User: What is the target here, and what do we start from?

Model: The target is 2-amino-4-hydroxy-6-hydroxymethyldihydropteridine pyrophosphokinase from Jiulongibacter sediminis, an enzyme of folate biosynthesis; the chain shown may be one domain of it. The binder is a 67-residue minibinder. All of this is in silico: the structures are modelled, and each verdict is a prediction based on how a model scores the interface, not a measurement.

User: Here are the two starting sequences.
Target: MQQNPLTNKKHRAFLALGSNLGDRQKTLLQTVGLIERRIGQVSQKSSVIETPAWGVTDLPDYLNQVLEVYTELWPLDLIKTTLEIENELGRERKQKWGSRSIDIDILYFNDWHFSTPGLIIPHPFIAQRDFVLRPLCEIASDFEHPVLKQNNFSLFSGLKHEQ
Starting binder: MNIHTAKTSERRIGNKILVIMLLKDLDDPSEYFTMAYVYDPEADEFDYLIPPRQITKEEFDRLKALL

Modelled complex:
């Protein structure tokens, strides 16, 4: 019994990873491994960049990375799975109140657009975040934001000009 | 596949939000879907009531009129 290839569609997603607690590089590597096992093929990875934790002097700097992932999951299942990964890795740290070891955000999911409670795709702050656009431009500079109708290179250029 | 949200209904139930959505595929206008979930904004958690499910145009039109 063989599945119909037309019903086994893979979706193109971009995920942003951020880690600012403990062994941040190890946490990113563990997260990529869990994403590959539970979500889908990681087809591209940006370099890892280090960014300040803006506005809070006591927080460590972030390591940030963006991934391109192909997945059969629909957006809510993808969100639920990223939350499960965050909770699993946060539990291992036993860290301070409100802190977590890894943040996983969905930046884009195909060219789809959702704007309902808890389901906002593309991510609402892509165009305002250097730590998102910089690594996005390494792996997807020409990818067009489906709402703003500008590619990531254009969004990043606009952000740098304003800063 | 180019999924577009055609209609949304949102209702607060205590501190949670029930969301019902009607979806269509812009690449294949004969394909319609529905889904429903409950979102907890304090926990940032979801539970499906109806996972994404393909429906007929007749069902889509009926649900759209009710929502």
């Amino acid at each position: 019994m063989q599945q119909n290839p037309l019903t086994n569609k893979k979706h193109r997603a971009f995920l942003a990873l951020g880690s600012n607690l403990g062994d941040r590089q190890k946490t990113l590597l563990q997260t990529v491994g869990l994403i590959e096992r539970r979500i889908g093929q990681v087809s591209q990875k940006s370099s890892v960049i280090e960014t300040p934790a803006w506005g809070v002097t006591d927080l460590p700097d972030y390591l940030n990375q963006v991934l391109e992932v192909y997945t059969e999951l629909w957006p809510l299942d993808l969100i639920k799975t990223t939350l499960e990964i965050e909770n699993e890795l946060g539990r291992e740290r036993k860290q301070k109140w409100g802190s977590r070891s890894i943040d996983i955000d969905i930046l884009y999911f195909n060219d789809w657009h959702f704007s309902t409670p808890g389901l906002i795709i593309p991510h609402p702050f892509i165009a305002q975040r250097d730590f998102v656009l910089r690594p996005l431009c390494e792996i997807a500079s020409d990818f067009e934001h489906p709402v703003l109708k500008q590619n990531n290179f254009s969004l990043f250029s606009g952000l740098k000009h304003e800063q | 596949m180019n999924i577009h949200t055609a209609k949304t209904s949102e209702r607060r139930i205590g501190n949670k939000i029930l969301v019902i959505m009607l979806l269509k595929d812009l690449d294949d206008p004969s394909e319609y879907f529905t889904m429903a979930y409950v979102y907890d904004p304090e926990a940032d958690e979801f539970d499906y009531l109806i996972p994404p499910r393909q429906i007929t145009k007749e069902e889509f039109d009926r649900l759209k009129a009710l929502l």
Which part of the target does the binder cover?

Model: A mostly greasy surface with a few polar spots. On the target, W74, L76, I79 and L83 offer hydrophobic contact, with D77 and K80 adding charge among them. Beside them run W112, the strand H113 to T116, and then P117 and G118. The binder lays four strands over this. Its F33 and P52 touch W74, F46 and Y48 cover the L76 helix, M21 meets F114 and T116, and Y37 hydrogen-bonds to T116 and to the backbone of P117.

User: Take a variant with M21H, Y32F and Y48I. Does this set of mutations favour binding or disfavour it?

Model: Neither, it seems; predicted binding is about level, and the baseline stays as it is. M21 rests on the target's F114 and T116, and H21 keeps both while adding a hydrogen bond to T116. Position 32 has no steady contact before or after. Y48 gives up its hydrogen bond to D77, and I48 sits on L76 and K80 instead. Perhaps the polar contact gained and the one lost roughly cancel.

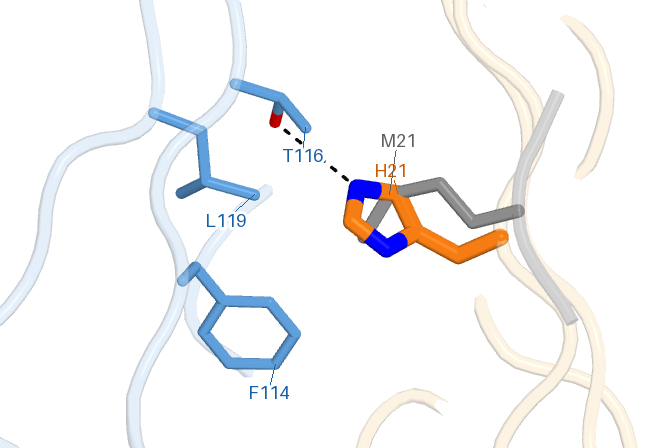
M21H beside the target's F114, T116 and L119, with the old side chain in gray, the new one in orange and the target's residues in blue. Throughout, dashed lines are the polar contacts of just the one model drawn; the text goes by what most predictions agree on, which may be fewer bonds.

User: Now A43I, Y48I and P51K on that same baseline. What's the likely effect?

Model: Likely a gain in binding, so this variant becomes the baseline. I48 again trades the D77 hydrogen bond for contact with L76 and K80. K51 comes close to D77, where P51 touched nothing, and I43 lightly grazes R100. Elsewhere, the binder's I3 now pairs backbone to backbone with H113. A plausible reason is that K51's positive charge suits D77's negative one. Y48I also occurs in the previous variant, which is only level, so it doesn't obviously explain the gain, but no variant separates the three.

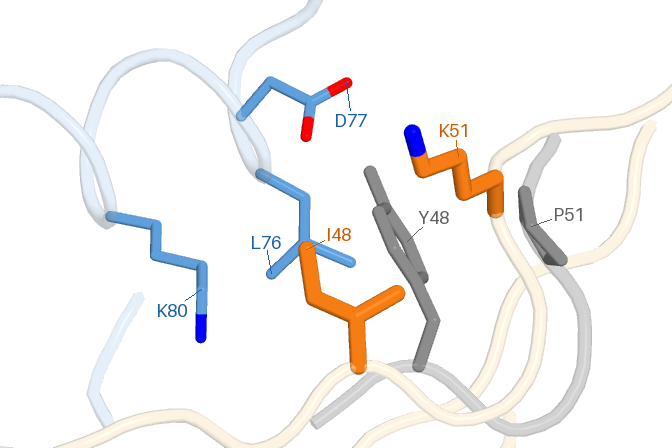
Y48I and P51K near the target's L76, D77 and K80.

User: From the new baseline, how does a variant with E10V, M35I and I48L fare against the target?

Model: It fares worse in the prediction, and the baseline is kept. V10 still touches P117. I35 keeps L76 and reaches W74, but loses F114. L48 holds L76 and drops K80, while the binder's I3 loses W74. Isoleucine and leucine are equally greasy, so shape may matter more than hydrophobicity at 48, though the three mutations can't be told apart.

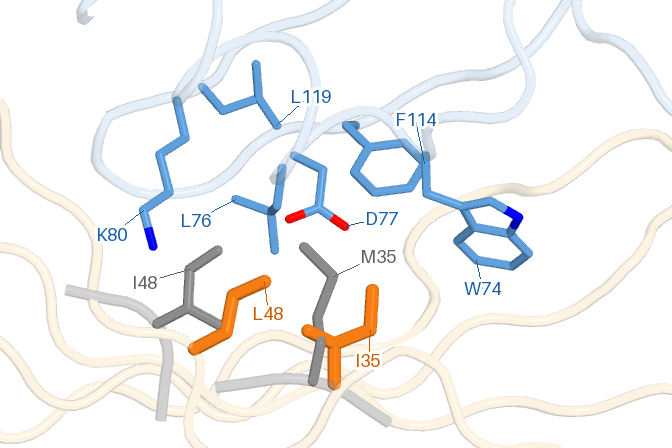
M35I and I48L among the target's W74, L76, K80 and F114.

User: Is a variant with M1L, E10V and D47Y predicted to strengthen or weaken binding?

Model: Predicted to weaken it, so the baseline stands. L1 keeps everything M1 had: contact with W112 and a hydrogen bond from its backbone to that residue. V10 still rests on P117. D47 only grazes K80, and Y47 has no steady contact. One possible factor is the loss of D47's negative charge near the positive K80, but the listed contacts hardly account for the drop.

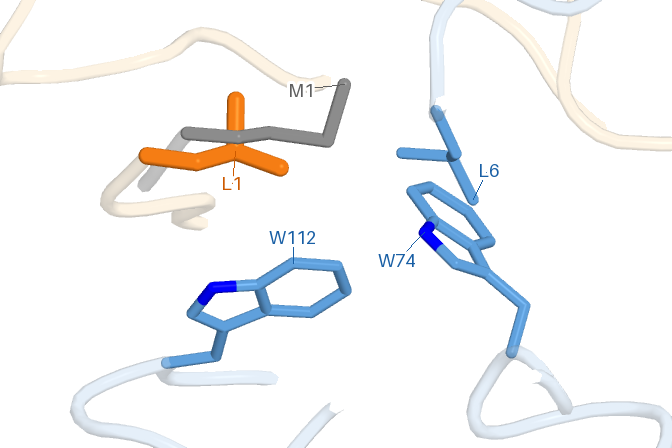
M1L next to the target's W112, with W74 and L6 nearby.

User: What about F33L with K51F? Is that expected to increase the binder's affinity for the target?

Model: No; a decrease is expected, and the baseline is unchanged. F33 lies against the target's W74, whereas L33 leaves it for L6. F51 stays near D77, as K51 did, but without a charge to answer the aspartate. Losing an aromatic partner for W74 is a reasonable suspect, as is losing the lysine; the pair is tested only together.

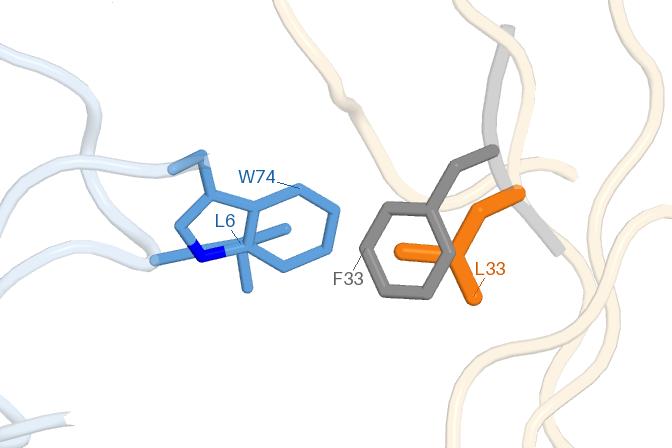
F33L between the target's L6 and W74.

User: Next, I3L, Y37T and F46L. Will the target be bound less tightly?

Model: Yes, far less tightly by prediction, and the baseline holds. The model finds no placement it trusts, so the new contacts can't be read. What is at stake is clear, though: I3 sits on W74, W112 and F114, Y37 hydrogen-bonds to T116 and to P117's backbone, and F46 covers L76, I79 and L83. T37 and L46 are smaller than what they replace, so lost contact area may contribute.

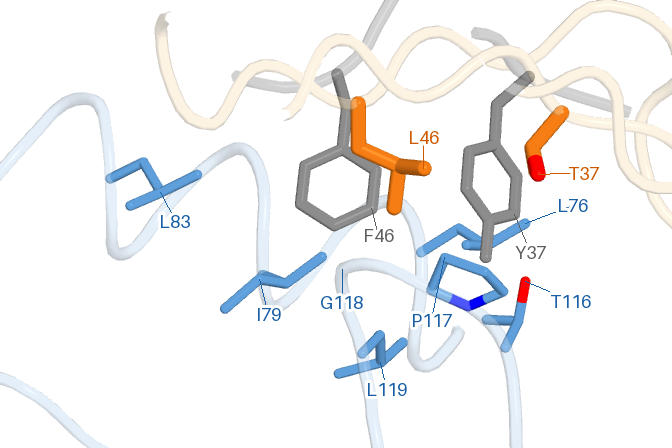
Y37T and F46L by the target's L76, I79, L83, T116 and P117.

User: Does F33D together with K51E favour binding or disfavour it?

Model: Strongly disfavours it, in the model's view; the baseline remains. D33 only grazes W74, and the binder's I3 loses that tryptophan too. E51 places a negative charge close to the target's D77, also negative. Repulsion there, and a charged group where F33 offered a greasy ring, would both be expected to hurt, but their shares are unknown.

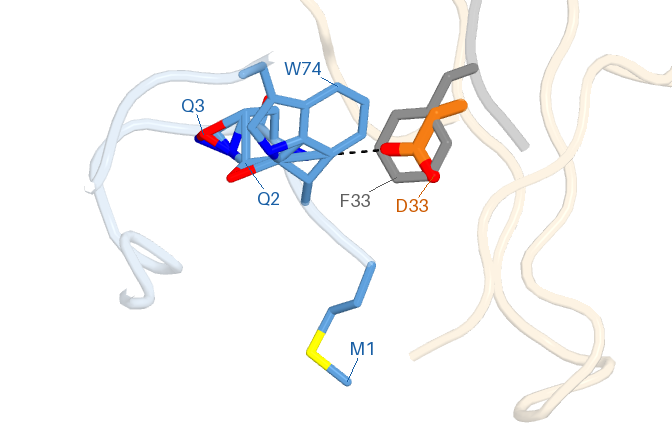
F33D facing the target's W74.

User: Then E10M, F33M and K51Y. What's the likely effect?

Model: Likely a large loss in binding, leaving the baseline in place. M10 keeps P117. M33 is greasy but makes only slight contact with L6 and W74, and I3 again loses W74. Y51 stays near D77 without lysine's charge. The weak hold on W74 is the likeliest reason, though three mutations share the result.

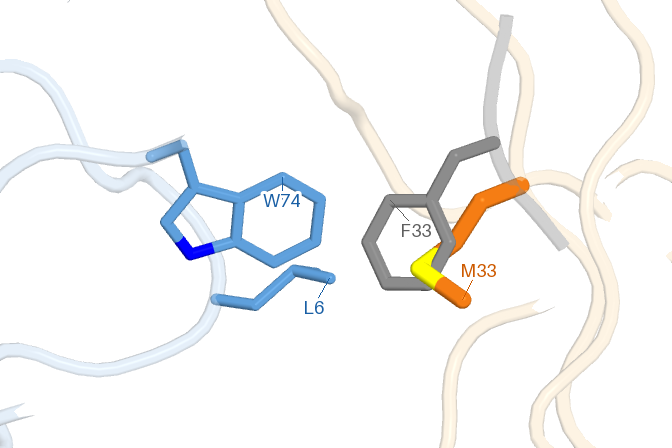
F33M near the target's L6 and W74.

User: How does a variant with L23I and Y39F compare with the baseline?

Model: It is predicted to fare worse, so nothing is carried forward. F39 keeps the contacts Y39 had with P117 and G118. I23 has only a light touch on F114 and W74, where L23 sat firmly on F114. The binder's I3 also loses its backbone pairing with H113. Weaker greasy contact at F114 may be part of it.

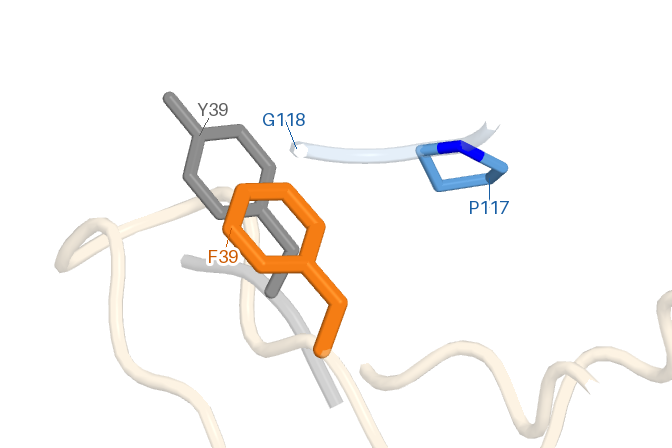
Y39F against the target's P117 and G118.

User: F33L comes back, this time with Y39E. Is this variant predicted to strengthen or weaken binding?

Model: Predicted to weaken it; the baseline stays. As before, L33 swaps W74 for L6. E39 merely brushes G118 and loses P117, and the binder's I17 and V19 let go of P117 as well. New hydrogen bonds from T5 and T8 to the backbone of S115 don't make up for this. A charged side chain is probably a poor match for the proline.

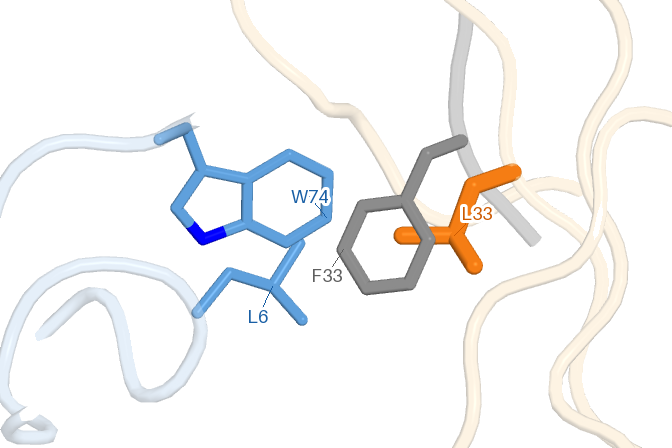
F33L, with the target's L6 and W74.

User: Would I3Y, Y39M and I43E be expected to increase affinity?

Model: No; a large decrease is expected, and the baseline is kept. Y3 still touches W74 and W112 but loses F114 and the backbone pairing with H113. The binder's T5 loses its own pairing with H113. M39 keeps P117 and G118, and E43 has no steady contact. The bulkier tyrosine may disturb how this edge strand lies, but the other two mutations can't be excluded.

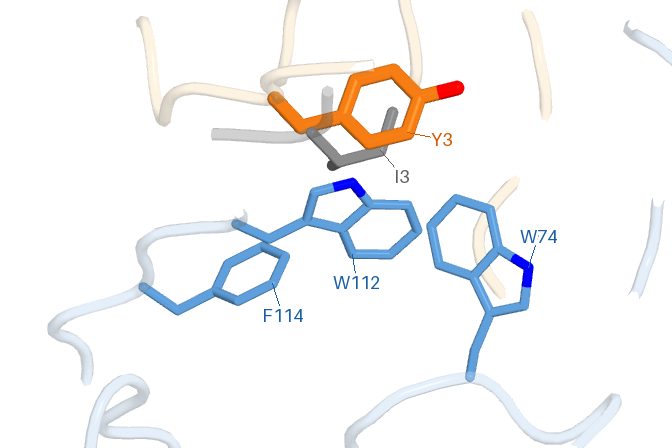
I3Y over the target's W74, W112 and F114.

User: With I3V and F46M, will the target be bound less tightly?

Model: No, about equally tightly by prediction, so the baseline doesn't move. V3 keeps W74 and W112 but, like Y3, loses F114 and the H113 pairing. M46 still covers L76, I79 and G118, with its backbone hydrogen bond to K80 intact, though L83 is lost. Both replacements stay greasy, which may be why the change is tolerated.

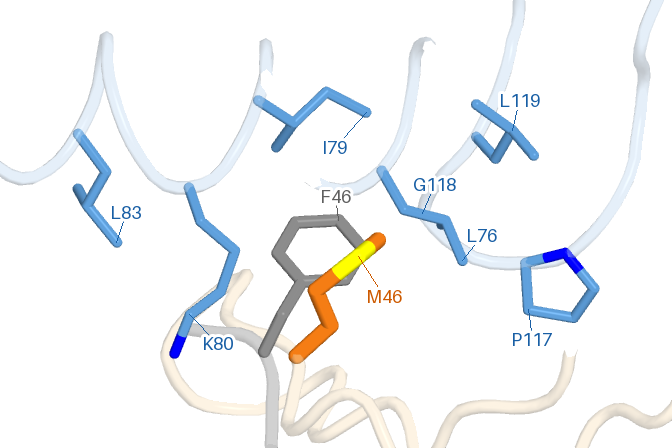
F46M over the target's L76, I79, K80 and L83.

User: Do L23Q, Y39T and P52A, taken together, favour binding or disfavour it?

Model: They disfavour it heavily, according to the prediction, and the baseline stands. No reliable placement emerges, so there are no new contacts to compare. In the baseline, L23 sits on F114, Y39 on P117 and G118, and P52 on W74. All three mutations cut back greasy surface, a likely common cause.

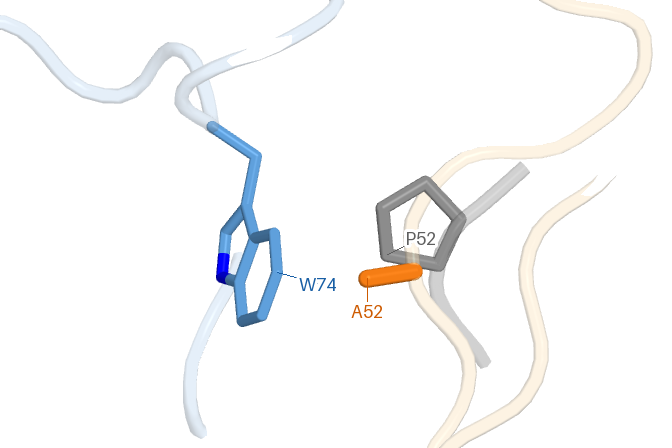
P52A at the target's W74.

User: What's the likely effect of Y37W with D44Q?

Model: Likely a loss in binding; the baseline is unchanged. W37 touches L76 and T116, but both of Y37's hydrogen bonds, to T116 and to P117's backbone, are gone. Q44 keeps the contact with L83. The lost hydrogen bonds are the most natural explanation, even though T5 and H4 gain some of their own.

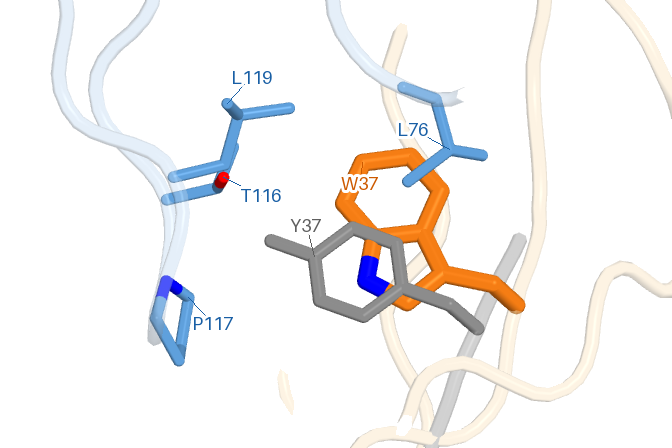
Y37W beside the target's L76, T116 and P117.

User: And M35Q with D44F? How does that fare against the baseline?

Model: It fares better in the prediction and becomes the new baseline. The contacts don't readily say why. Q35 keeps L76 but loses F114, and F44 touches L83 more lightly than D44 did. Around them, F33 now reaches L6 as well as W74, T5 meets F114, and I48 touches D77. Credit belongs to the pair, since neither is tested alone.

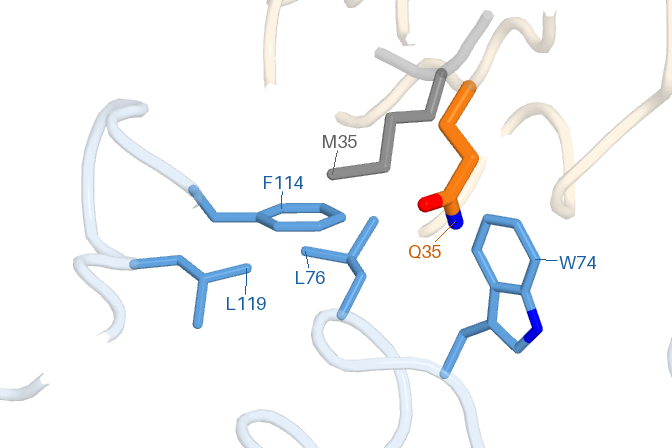
M35Q with the target's L76, F114 and W74.

User: On that updated baseline, is a variant with M1F, N2I and F33E predicted to strengthen or weaken binding?

Model: Predicted to weaken it greatly, so the updated baseline stays. The model gives no dependable pose. The baseline has N2 hydrogen-bonded to D111, M1 resting on W112, and F33 on L6 and W74. I2 can't replace a side-chain hydrogen bond, and E33 puts a charge in a greasy spot; either could contribute.

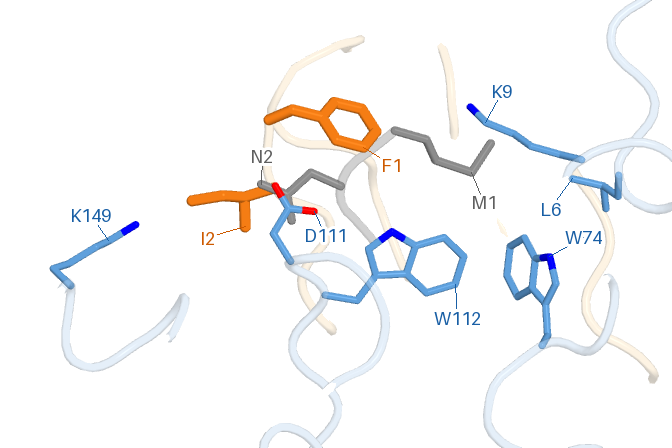
M1F and N2I, laid onto the earlier design's pose, near the target's D111 and W112.

User: Finally, R11K and M21H. Is an increase in affinity expected?

Model: No; no real change is expected, and the baseline stays. H21 keeps F114 and T116, this time without a hydrogen bond to T116. Position 11 has no steady contact either way, and its positive charge is preserved. T8 gains a hydrogen bond to S115's backbone while N2 loses its one to D111. Such mild swaps fit a level result.

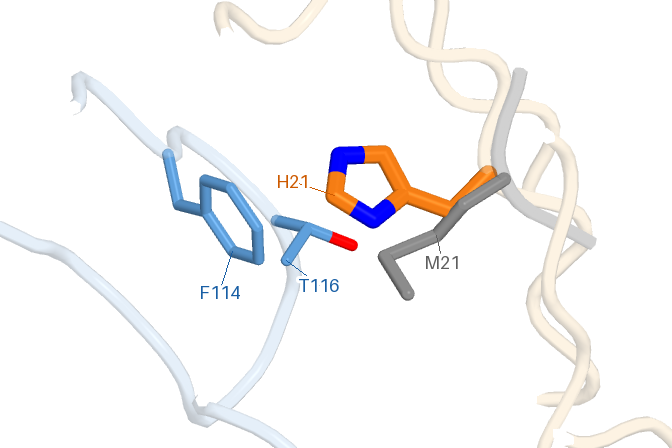
M21H on the target's F114 and T116.

User: So which design comes out best overall?

Model: The one carrying A43I, Y48I, P51K, M35Q and D44F, predicted to bind far better than the start.
Best design: MNIHTAKTSERRIGNKILVIMLLKDLDDPSEYFTQAYVYDPEIFEFDILIKPRQITKEEFDRLKALL

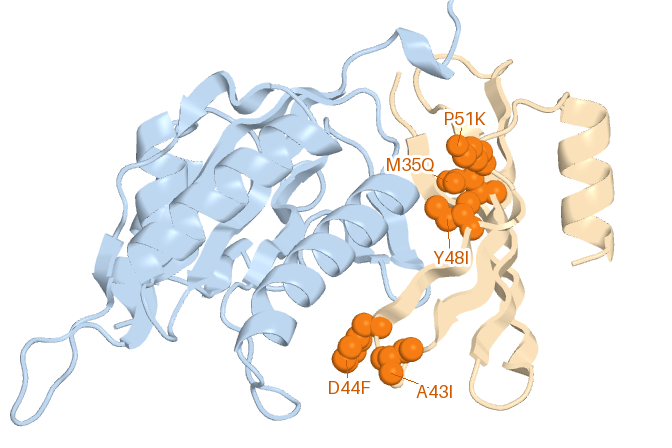
The whole complex, target in pale blue and binder in pale orange, with the side chains that differ from the start as orange spheres.

User: What does this target want from a binder, then?

Model: The predictions favor an aromatic ring at binder position 33, against the target's W74: leucine, methionine, aspartate and glutamate there all come in losing variants, though always with other mutations. At 37 they favor tyrosine, which joins contact on L76 to hydrogen bonds at T116 and P117; threonine and tryptophan both appear in losses. Y39 is best left alone too, since even the mild change to phenylalanine sits in a weaker variant.

Position 46 wants a large greasy side chain over L76 and I79, with methionine apparently tolerated. Position 3 wants a modest one: valine passes, while leucine and tyrosine fall in poor combinations. L23 on F114 and P52 on W74 also look worth keeping, and position 21 accepts methionine or histidine.

Near D77, a lysine at 51 looks suitable and a negative charge looks risky. Isoleucine at 48 and glutamine at 35 belong to the best design, but their separate effects are unknown. Above all, avoid placing charge against W74 or P117, or trimming the greasy side chains that cover this surface.